# Binder variants against a RelE/StbE family toxin from Parabacteroides

The binder covers a surface formed mainly by two helices and a neighboring strand of its target, a RelE/StbE family addiction module toxin from Parabacteroides. Aromatic, aliphatic, polar and charged side chains all line this face.

Target sequence: MNLKLHWSTKAIQDLDKIYSFYSKGNEKAAVDLYNAILDAIELLCSFPEMAPIELSLEKCSRQYRGLMVRRNFKIIYYIRDRTIYLVAVWDCRQSIKKLWKRFKLFNH

Starting sequence of the 87-residue minibinder: MSLAEQIREKAKELAKEHPVGFGREEIQFEGKTVILLVLYSKRKKRYNVWYYIDDEDVDDDPNSTYRARAEGKDLDEVLDEVIEQLQ

Co-folded model of the target and the binder:
């Protein structure tokens, strides 16, 4: 049974920025990457626990999961009330400190 | 022209110009830039339509709801749903 899907504003912005960056070099590859990301998100709606718990964010009060897409992208989400909440589409080539800053782990 | 009328008109233009893949348009409305995204998944034969406002302060609030999104097989129904979220 499929869960509902909610995109945070920041996740939408991540997707927009990824497309804008990749389309400058190769529009076909950018579209292909977009479709792969959307396909993975659709799979999450059928298999919400398929991705492992995101250990890099374990200190957050919310239990995040991270699904790898292609080699370098991670869909970060959590599950609540039969809804998948997409909170980031993350380029894993960024430093772990940048990820922690995004999730406010250093502002406590 | 209302924002809803602009979104509907521009989204249909984007879908026509990009029958597969991704279309992006900036709409100027009341001093703000609205980003409209239209993506057709050829494999799923479904449209995804999002909008968000680029000129608002993007807060870090995980409960931010200043956007609309819908998906479905029929573009007119998807746009009806997106536009309903504006109001």
């Amino acid at each position: 049974m499929n869960l509902k899907l909610h995109w945070s504003t920041k996740a939408i912005q991540d997707l927009d920025k990824i497309y804008s960056f990749y389309s400058k070099g190769n529009e076909k590859a950018a579209v292909d990457l977009y479709n792969a990301i959307l396909d993975a998100i659709e799979l999450l709606c059928s298999f919400p626990e398929m991705a492992p718990i995101e250990l890099s964010l374990e200190k957050c009060s919310r239990q995040y999961r991270g699904l790898m897409v292609r080699r370098n992208f991670k869909i970060i989400y959590y599950i609540r009330d039969r809804t998948i909440y997409l909170v980031a589409v993350w380029d894993c080539r960024q430093s772990i400190k940048k990820l922690w800053k995004r999730f406010k782990l250093f502002n406590h | 022209m209302s924002l809803a009328e602009q979104i509907r008109e521009k989204a249909k233009e984007l879908a026509k110009e990009h029958p597969v893949g991704f279309g992006r348009e900036e709409i100027q409305f009341e001093g703000k830039t609205v980003i409209l995204l239209v993506l057709y998944s050829k494999r799923k034969k479904r449209y995804n339509v999002w909008y968000y406002i680029d000129d608002e302060d993007v807060d870090d609030d995980p409960n931010s709801t200043y956007r609309a999104r819908a998906e479905g097989k029929d573009l007119d129904e998807v746009l009806d749903e997106v536009i309903e979220q504006l109001q």

All structures described here are models of the target and binder together, and the binding outcomes are predicted from them rather than measured. The starting design has no reliably modeled position on the target. Each variant is compared with the parent sequence, meaning the best design up to that point.

## 1. K44H

The loop mutation K44H leaves predicted affinity about the same. Binder H44 forms a hydrogen bond with target D39, whereas the parent sequence cannot be placed well enough to assign contacts to K44. This bond brings no evident advantage, and K44 is retained.

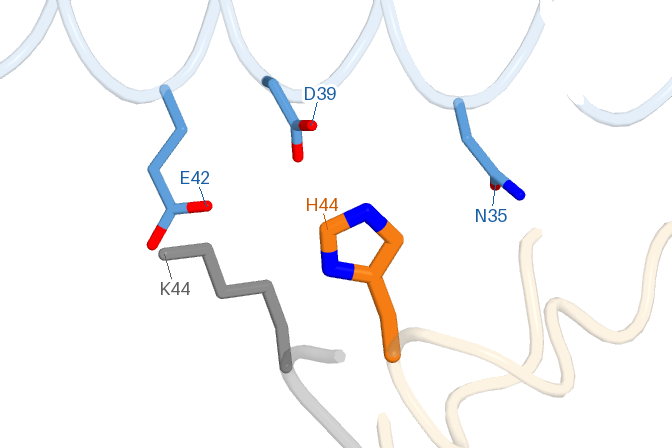
K44H near target N35, D39 and E42, with the old side chain in gray, the new one in orange and target residues in blue. The close-ups each come from a single predicted structure, whose polar contacts are dashed; the text follows the consensus of the predictions, so the two can differ.

## 2. R43K

R43K, in the same loop, is computed to be neutral. The exchange preserves a positive charge, but neither sequence settles into a dependable pose, so contacts cannot be compared. R43 stays.

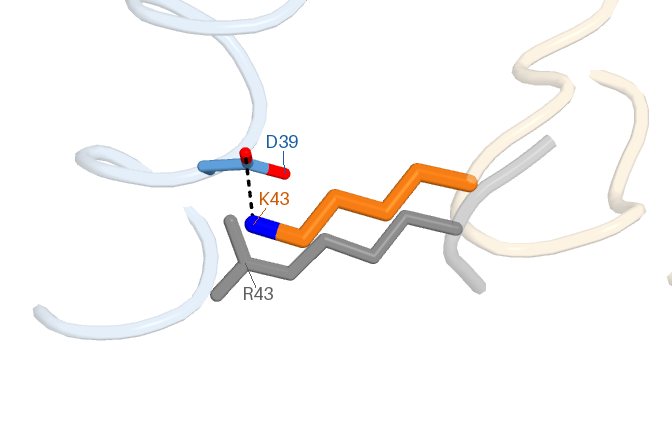
R43K beside target D39.

## 3. S41Q

With S41Q in strand 2, predicted affinity is higher. The binder now adopts a defined pose, with Q41 resting against target L38. Glutamine extends farther than serine, which may help the strand reach this helix. The variant becomes the parent sequence.

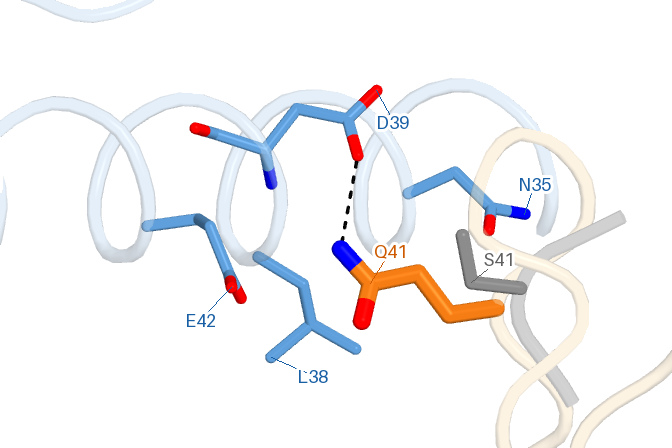
S41Q with target N35, L38, D39 and E42.

## 4. Y66N

The loop mutation Y66N is computed to be strongly favorable. Both side chains only graze target T9, but the binder as a whole shifts. Its F22 backbone gains a hydrogen bond to target Y19, Q41 gains one to target N35, and K44 forms a salt bridge with target D39. The G21 backbone loses its bond to target Y34, and K44 no longer lies against target E42.

The benefit appears indirect, as removing the bulky ring may let the binder seat differently. Y66N is carried forward.

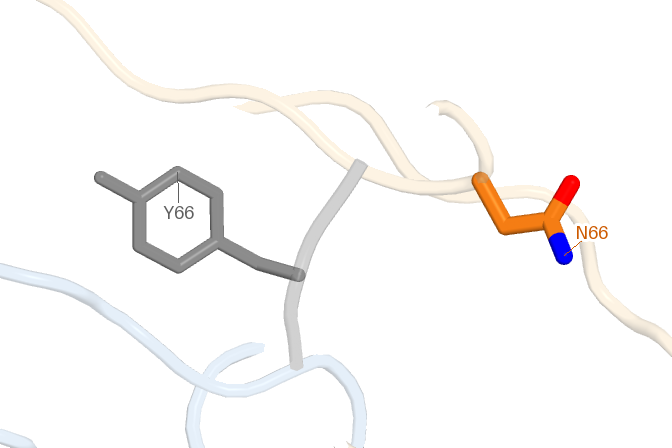
Y66N, with the old binder superimposed on the new pose and no target residue near enough to draw.

## 5. Y52T, V58S and R67Y

Combining Y52T, V58S and R67Y makes predicted affinity much lower, and the binder can no longer be placed reliably. In the parent sequence, Y52 in strand 3 lies along target T9, I12, Q13 and D16 and hydrogen-bonds to D16. Loop residue V58 meets target T9, while R67 in strand 4 bonds to target H6 and contacts T9 and I12. Disturbing this whole patch probably causes the loss, though no single mutation can be blamed. None is kept.

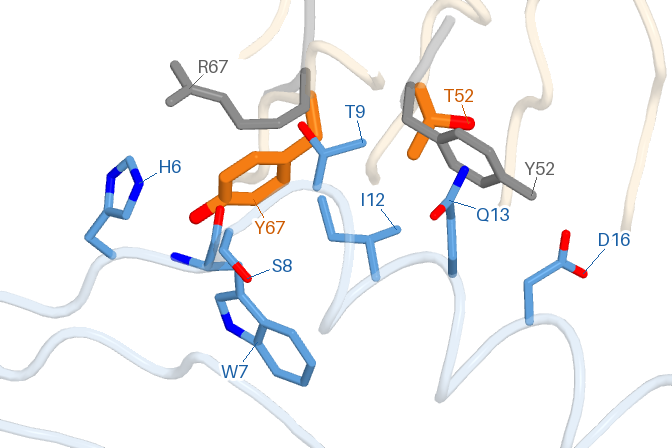
R67Y and Y52T, overlaid on the parent sequence's pose, with target H6, W7, S8, T9, I12, Q13 and D16.

## 6. N48G and W50F

The strand 3 pair N48G and W50F is computed to be strongly unfavorable. Binder W50 spans target W7, I12, L15 and L38, whereas the smaller F50 reaches only W7 and I12. Position 48 loses its slight contact with target L38, and binder Q41 loses its bond to target N35. Reduced hydrophobic coverage is a plausible cause, although glycine may also destabilize the strand. The parent sequence stands.

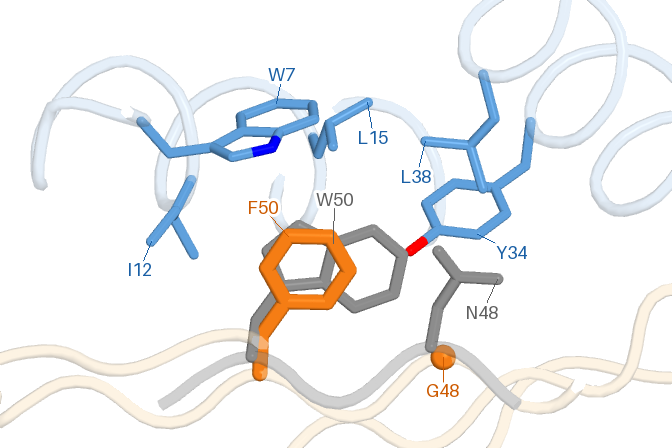
W50F and N48G facing target W7, I12, L15, Y34 and L38.

## 7. F22Y, Y52I and A68M

For F22Y, Y52I and A68M together, predicted affinity is far lower. Loop residue 22 still meets target Y19 and Y34, but trades a backbone hydrogen bond to Y19 for a bond to D16. Binder I52 keeps target T9 and I12 while losing Q13 and D16. In strand 4, M68 lacks even alanine's marginal contact with target I12, and binder V58 also leaves target T9. Reduced reach at position 52 may contribute, but is not isolated. The set is dropped.

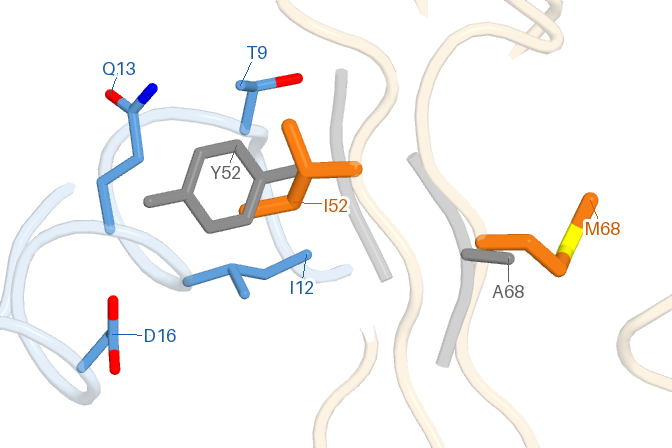
Y52I and A68M with target T9, I12, Q13 and D16.

## 8. L37R

L37R in strand 2 is computed to be unfavorable. Leucine simply rests against target D16, while arginine forms a salt bridge with it, contacts Y19 and hydrogen-bonds to S20. However, binder W50 separates from target W7 and L38 as it gains D16, and binder Q41 also loses L38. The added polar interactions seem not to repay the disrupted hydrophobic packing, and L37 remains.

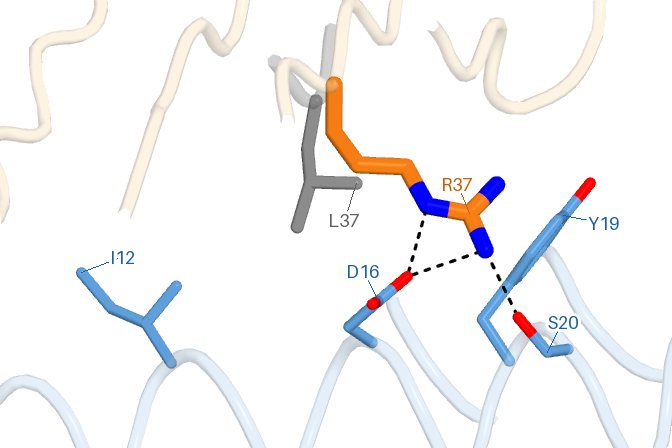
L37R among target I12, D16, Y19 and S20.

## 9. F22I and R69A

When F22I is paired with R69A, predicted affinity is much higher. Binder I22 gives up the backbone hydrogen bond to target Y19 but extends its packing from Y19 and Y34 to A30 and V31. In strand 4, A69 contacts target W7, as arginine does. Elsewhere, binder R24 gains target Y19 and W50 gains target Y34, while R67 loses target I12.

A branched aliphatic residue may fit this nonpolar patch better, and a small residue may ease crowding beside target W7. Their effects cannot be separated, and both mutations enter the parent sequence.

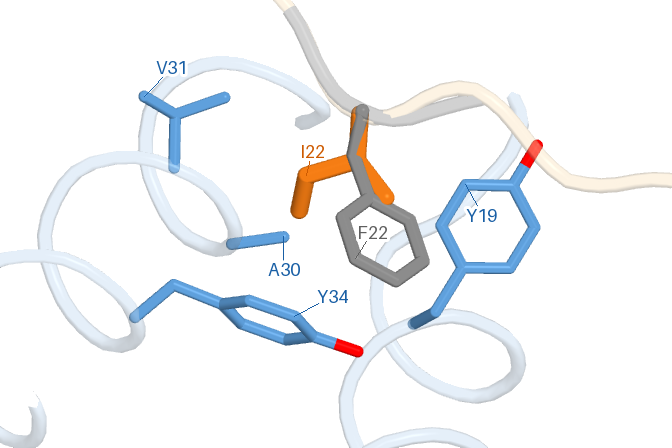
F22I with target Y19, A30, V31 and Y34.

## 10. R24L

In strand 1, R24L is computed to be strongly unfavorable. Binder R24 lies against target Y19 and D16 and forms a salt bridge with the latter, whereas the leucine variant has no trustworthy pose. Arginine offers both a long packing surface and a positive tip, a combination that probably suits adjacent aromatic and acidic residues. R24 is kept.

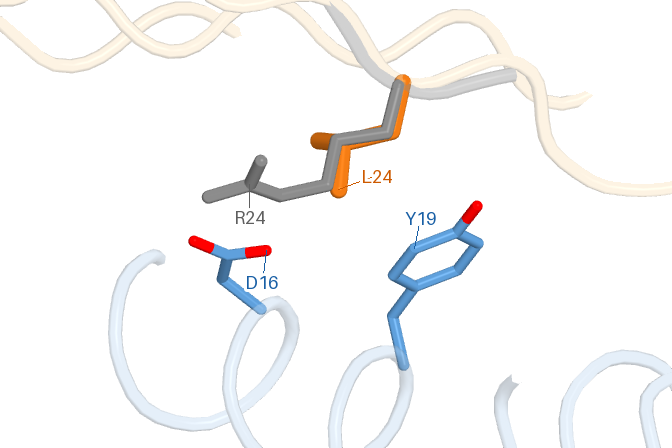
R24L, superimposed on the parent sequence's pose, with target D16 and Y19.

## 11. I35V

After I35V in strand 2, predicted affinity is essentially unchanged. Either residue only brushes target D16, so the missing carbon appears to matter little at this peripheral site. The parent sequence keeps I35.

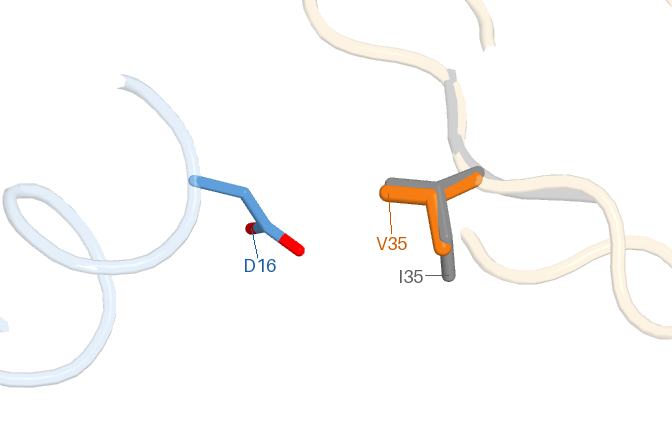
I35V near target D16.

## 12. Q41M, N66Y and A69S

Together, Q41M, N66Y and A69S are computed to be highly unfavorable. Binder M41 meets target E42 in place of N35 and L38, and S69 loses target W7. Y66 bonds to target T9 through its backbone, replacing the N66 bond, and touches I12.

The binder shifts, bringing V20, L37 and the T65 backbone to target V31, I12 and T9, respectively. Meanwhile, I22 leaves target A30 and V31, and R24 leaves target Y19. The result agrees with variant 4 in suggesting that Y66 promotes a poorer seating, although the other mutations may contribute. None is adopted.

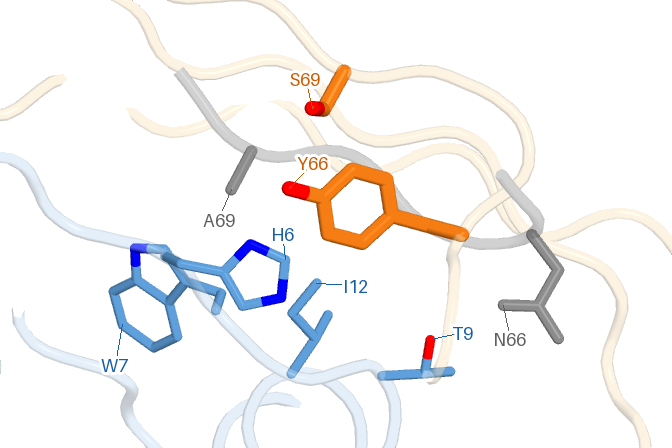
N66Y and A69S with target H6, W7, T9 and I12.

## 13. R24Q and L39M

With R24Q and L39M, predicted affinity is far lower, and the binder's placement becomes uncertain. Glutamine cannot reproduce the R24 salt bridge to target D16, and methionine replaces a strand 2 leucine that sits against target Y34. Given variant 10, the lost charge is a likely cause, but an effect of L39M cannot be excluded. Both are discarded.

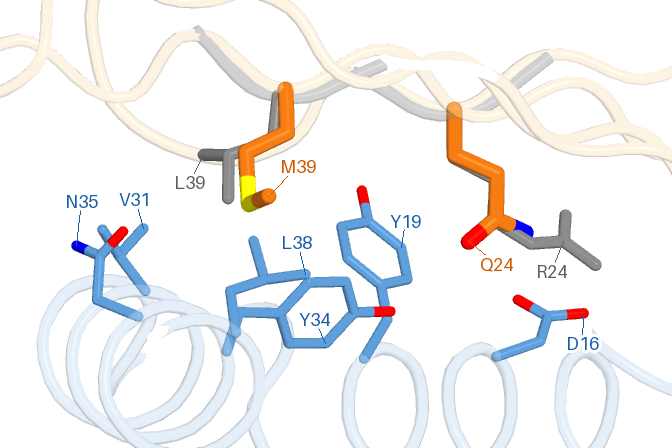
L39M and R24Q, overlaid on the parent sequence's pose, with target D16, Y19, V31, Y34, N35 and L38.

## 14. G21Y, W50V and D54T

The combination of G21Y, W50V and D54T is computed to be strongly unfavorable. Binder W50 covers target W7, I12, L15, Y34 and L38, of which valine retains only I12. Loop positions 21 and 54 make just glancing contacts before and after. Binder I22, R24 and Q41 lose target A30, Y19 and L38, respectively, although R67 regains target I12. As in variant 6, a smaller residue at position 50 is a probable but unisolated cause. The parent sequence is unchanged.

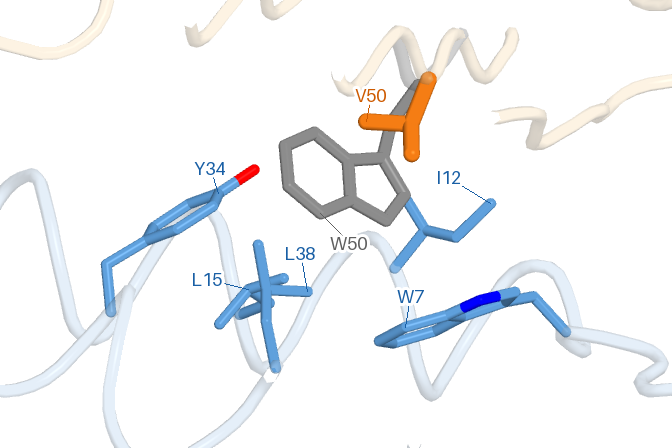
W50V facing target W7, I12, L15, Y34 and L38.

## 15. P62T and R67L

P62T with R67L gives much lower predicted affinity. Loop residue P62 contacts target Y85 and bonds through its backbone to target H6, whereas threonine only skims H6 and Y78. Binder L67 stays against target S8 and T9 but lacks arginine's hydrogen bonds to H6 and the W7 backbone. Both mutations plausibly loosen the hold on this target strand, and neither is retained.

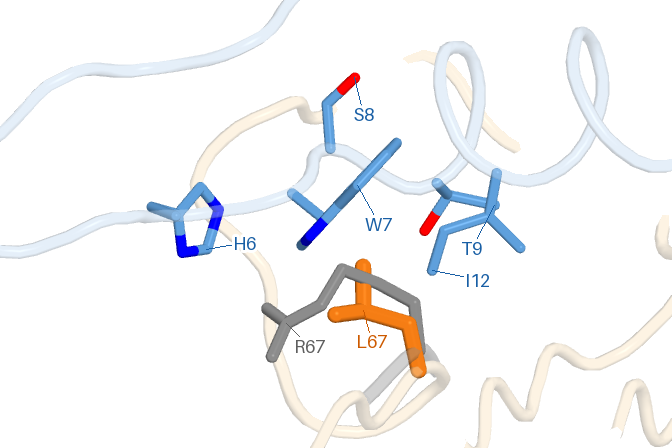
R67L with target H6, W7, S8, T9 and I12.

## 16. Q41T and K44R

Q41T and K44R are jointly computed to be about neutral. Binder T41 loses glutamine's bond to target N35 and its packing with L38, only lightly touching V31 and N35. R44 preserves lysine's salt bridges to target D39 and E42 and also reaches L38, which may compensate. The parent sequence keeps Q41 and K44.

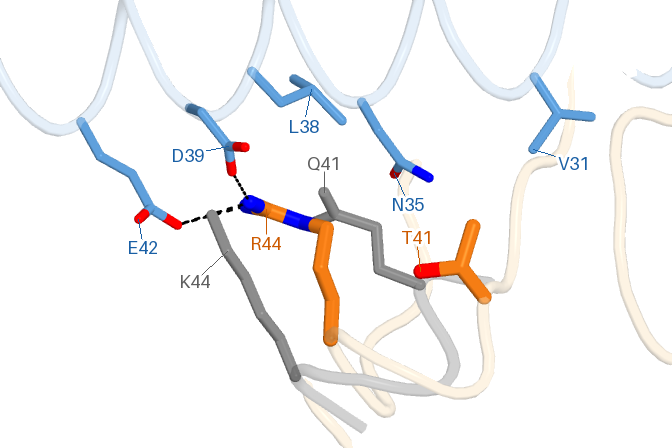
K44R and Q41T with target V31, N35, L38, D39 and E42.

## 17. V20N, Y51A and D61T

With V20N, Y51A and D61T, predicted affinity is higher. The mutated residues' own contacts do not explain this. Before and after, loop position 20 grazes target V31, strand 3 position 51 grazes target I12, and loop position 61 has no persistent partner. However, binder D60 now contacts target S8 and hydrogen-bonds to the side chain and backbone of T9, suggesting a subtle repositioning of its loop. All three mutations are carried forward.

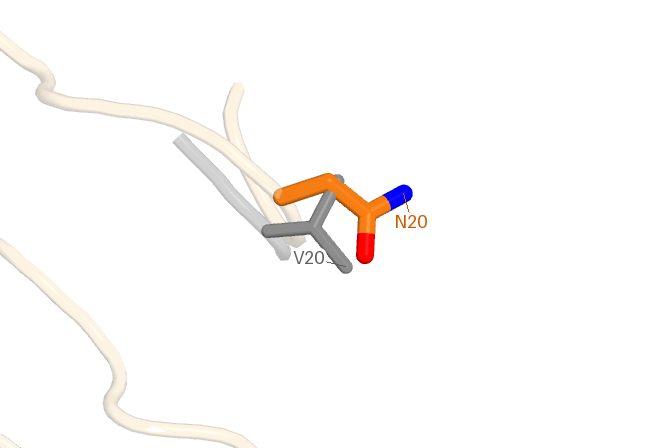
V20N, with no target residue close enough to be shown.

## 18. L37H, D60Q and R67E

The set L37H, D60Q and R67E is computed to be highly unfavorable. Binder H37 adds hydrogen bonds to target D16 and Y34 and contacts Y19. Q60 turns to target K10 and R102, giving up aspartate's bonds to T9 and the K10 backbone. E67 keeps a bond to target H6 and adds one to T9, but loses the W7 backbone. Binder P62 gains packing with target H6 and S8.

Aspartate is well suited to the exposed backbone amides at a helix start, so losing D60 may outweigh the new contacts, as may reversing the charge at position 67. The variant is set aside.

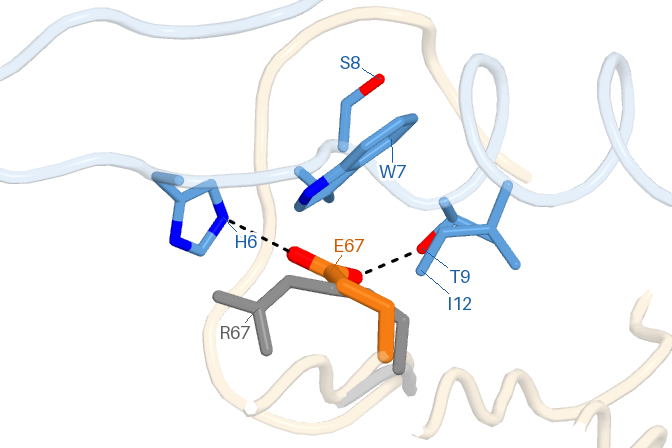
R67E with target H6, W7, S8, T9 and I12.

## 19. Y52F

Y52F produces little change in predicted affinity. Phenylalanine preserves the packing along target T9, I12, Q13 and D16 without the hydrogen bond to D16, and binder D60 gains contact with target K10. The hydroxyl therefore seems dispensable, while variants 5 and 7 are consistent with a role for the ring. Y52 remains.

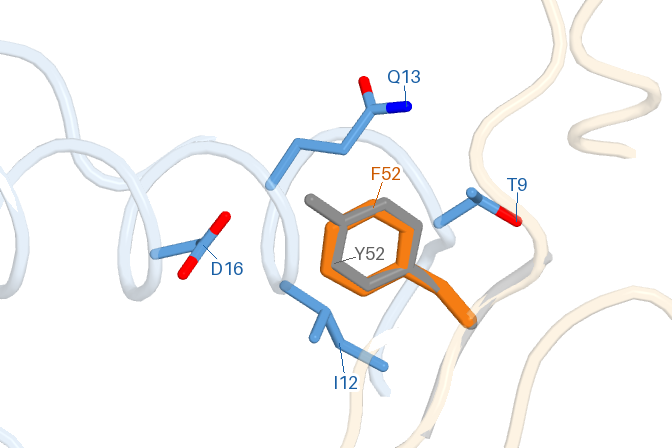
Y52F alongside target T9, I12, Q13 and D16.

## The final design and the target's preferences

Variant 17 is the best design overall, carrying V20N, F22I, S41Q, Y51A, D61T, Y66N and R69A. Its predicted affinity is far higher than that of the start, and its interface is modeled with confidence.

Final sequence: MSLAEQIREKAKELAKEHPNGIGREEIQFEGKTVILLVLYQKRKKRYNVWAYIDDEDVDDTPNSTNRAAAEGKDLDEVLDEVIEQLQ

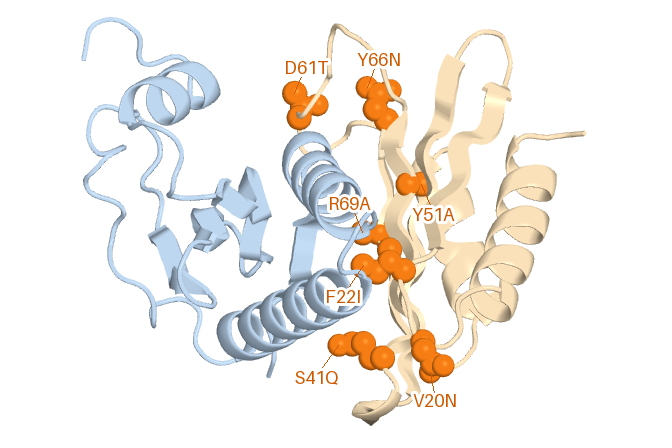
The final complex, with the target in pale blue, the binder in pale orange and side chains that differ from the start as orange spheres.

The predictions favor a binder sheet that lays nonpolar side chains across both target helices. Tryptophan at position 50 spans target W7, I12, L15, Y34 and L38, and tyrosine or phenylalanine at 52 follows the helix from T9 to D16. Aliphatic I22 and L39 cover the region around target Y34, while a small A69 sits beside target W7.

Around this center, the models favor complementary polar groups. Binder R24 pairs with target D16, and basic residues at 43 and 44 face the acidic patch of target D39 and E42. Q41 reaches target N35 and L38, though threonine is tolerated alongside R44. At the other edge, R67 bonds to target H6 and the W7 backbone, D60 caps the helix at target T9 and K10, and P62 rests on target Y85.

Single mutations argue against leucine at 24, arginine at 37 and tyrosine at 66. Combined mutations argue, less directly, against shrinking W50, removing the ring at 52 or replacing R67. Extra hydrogen bonds and salt bridges are not expected to raise affinity when they come at the expense of the central hydrophobic packing.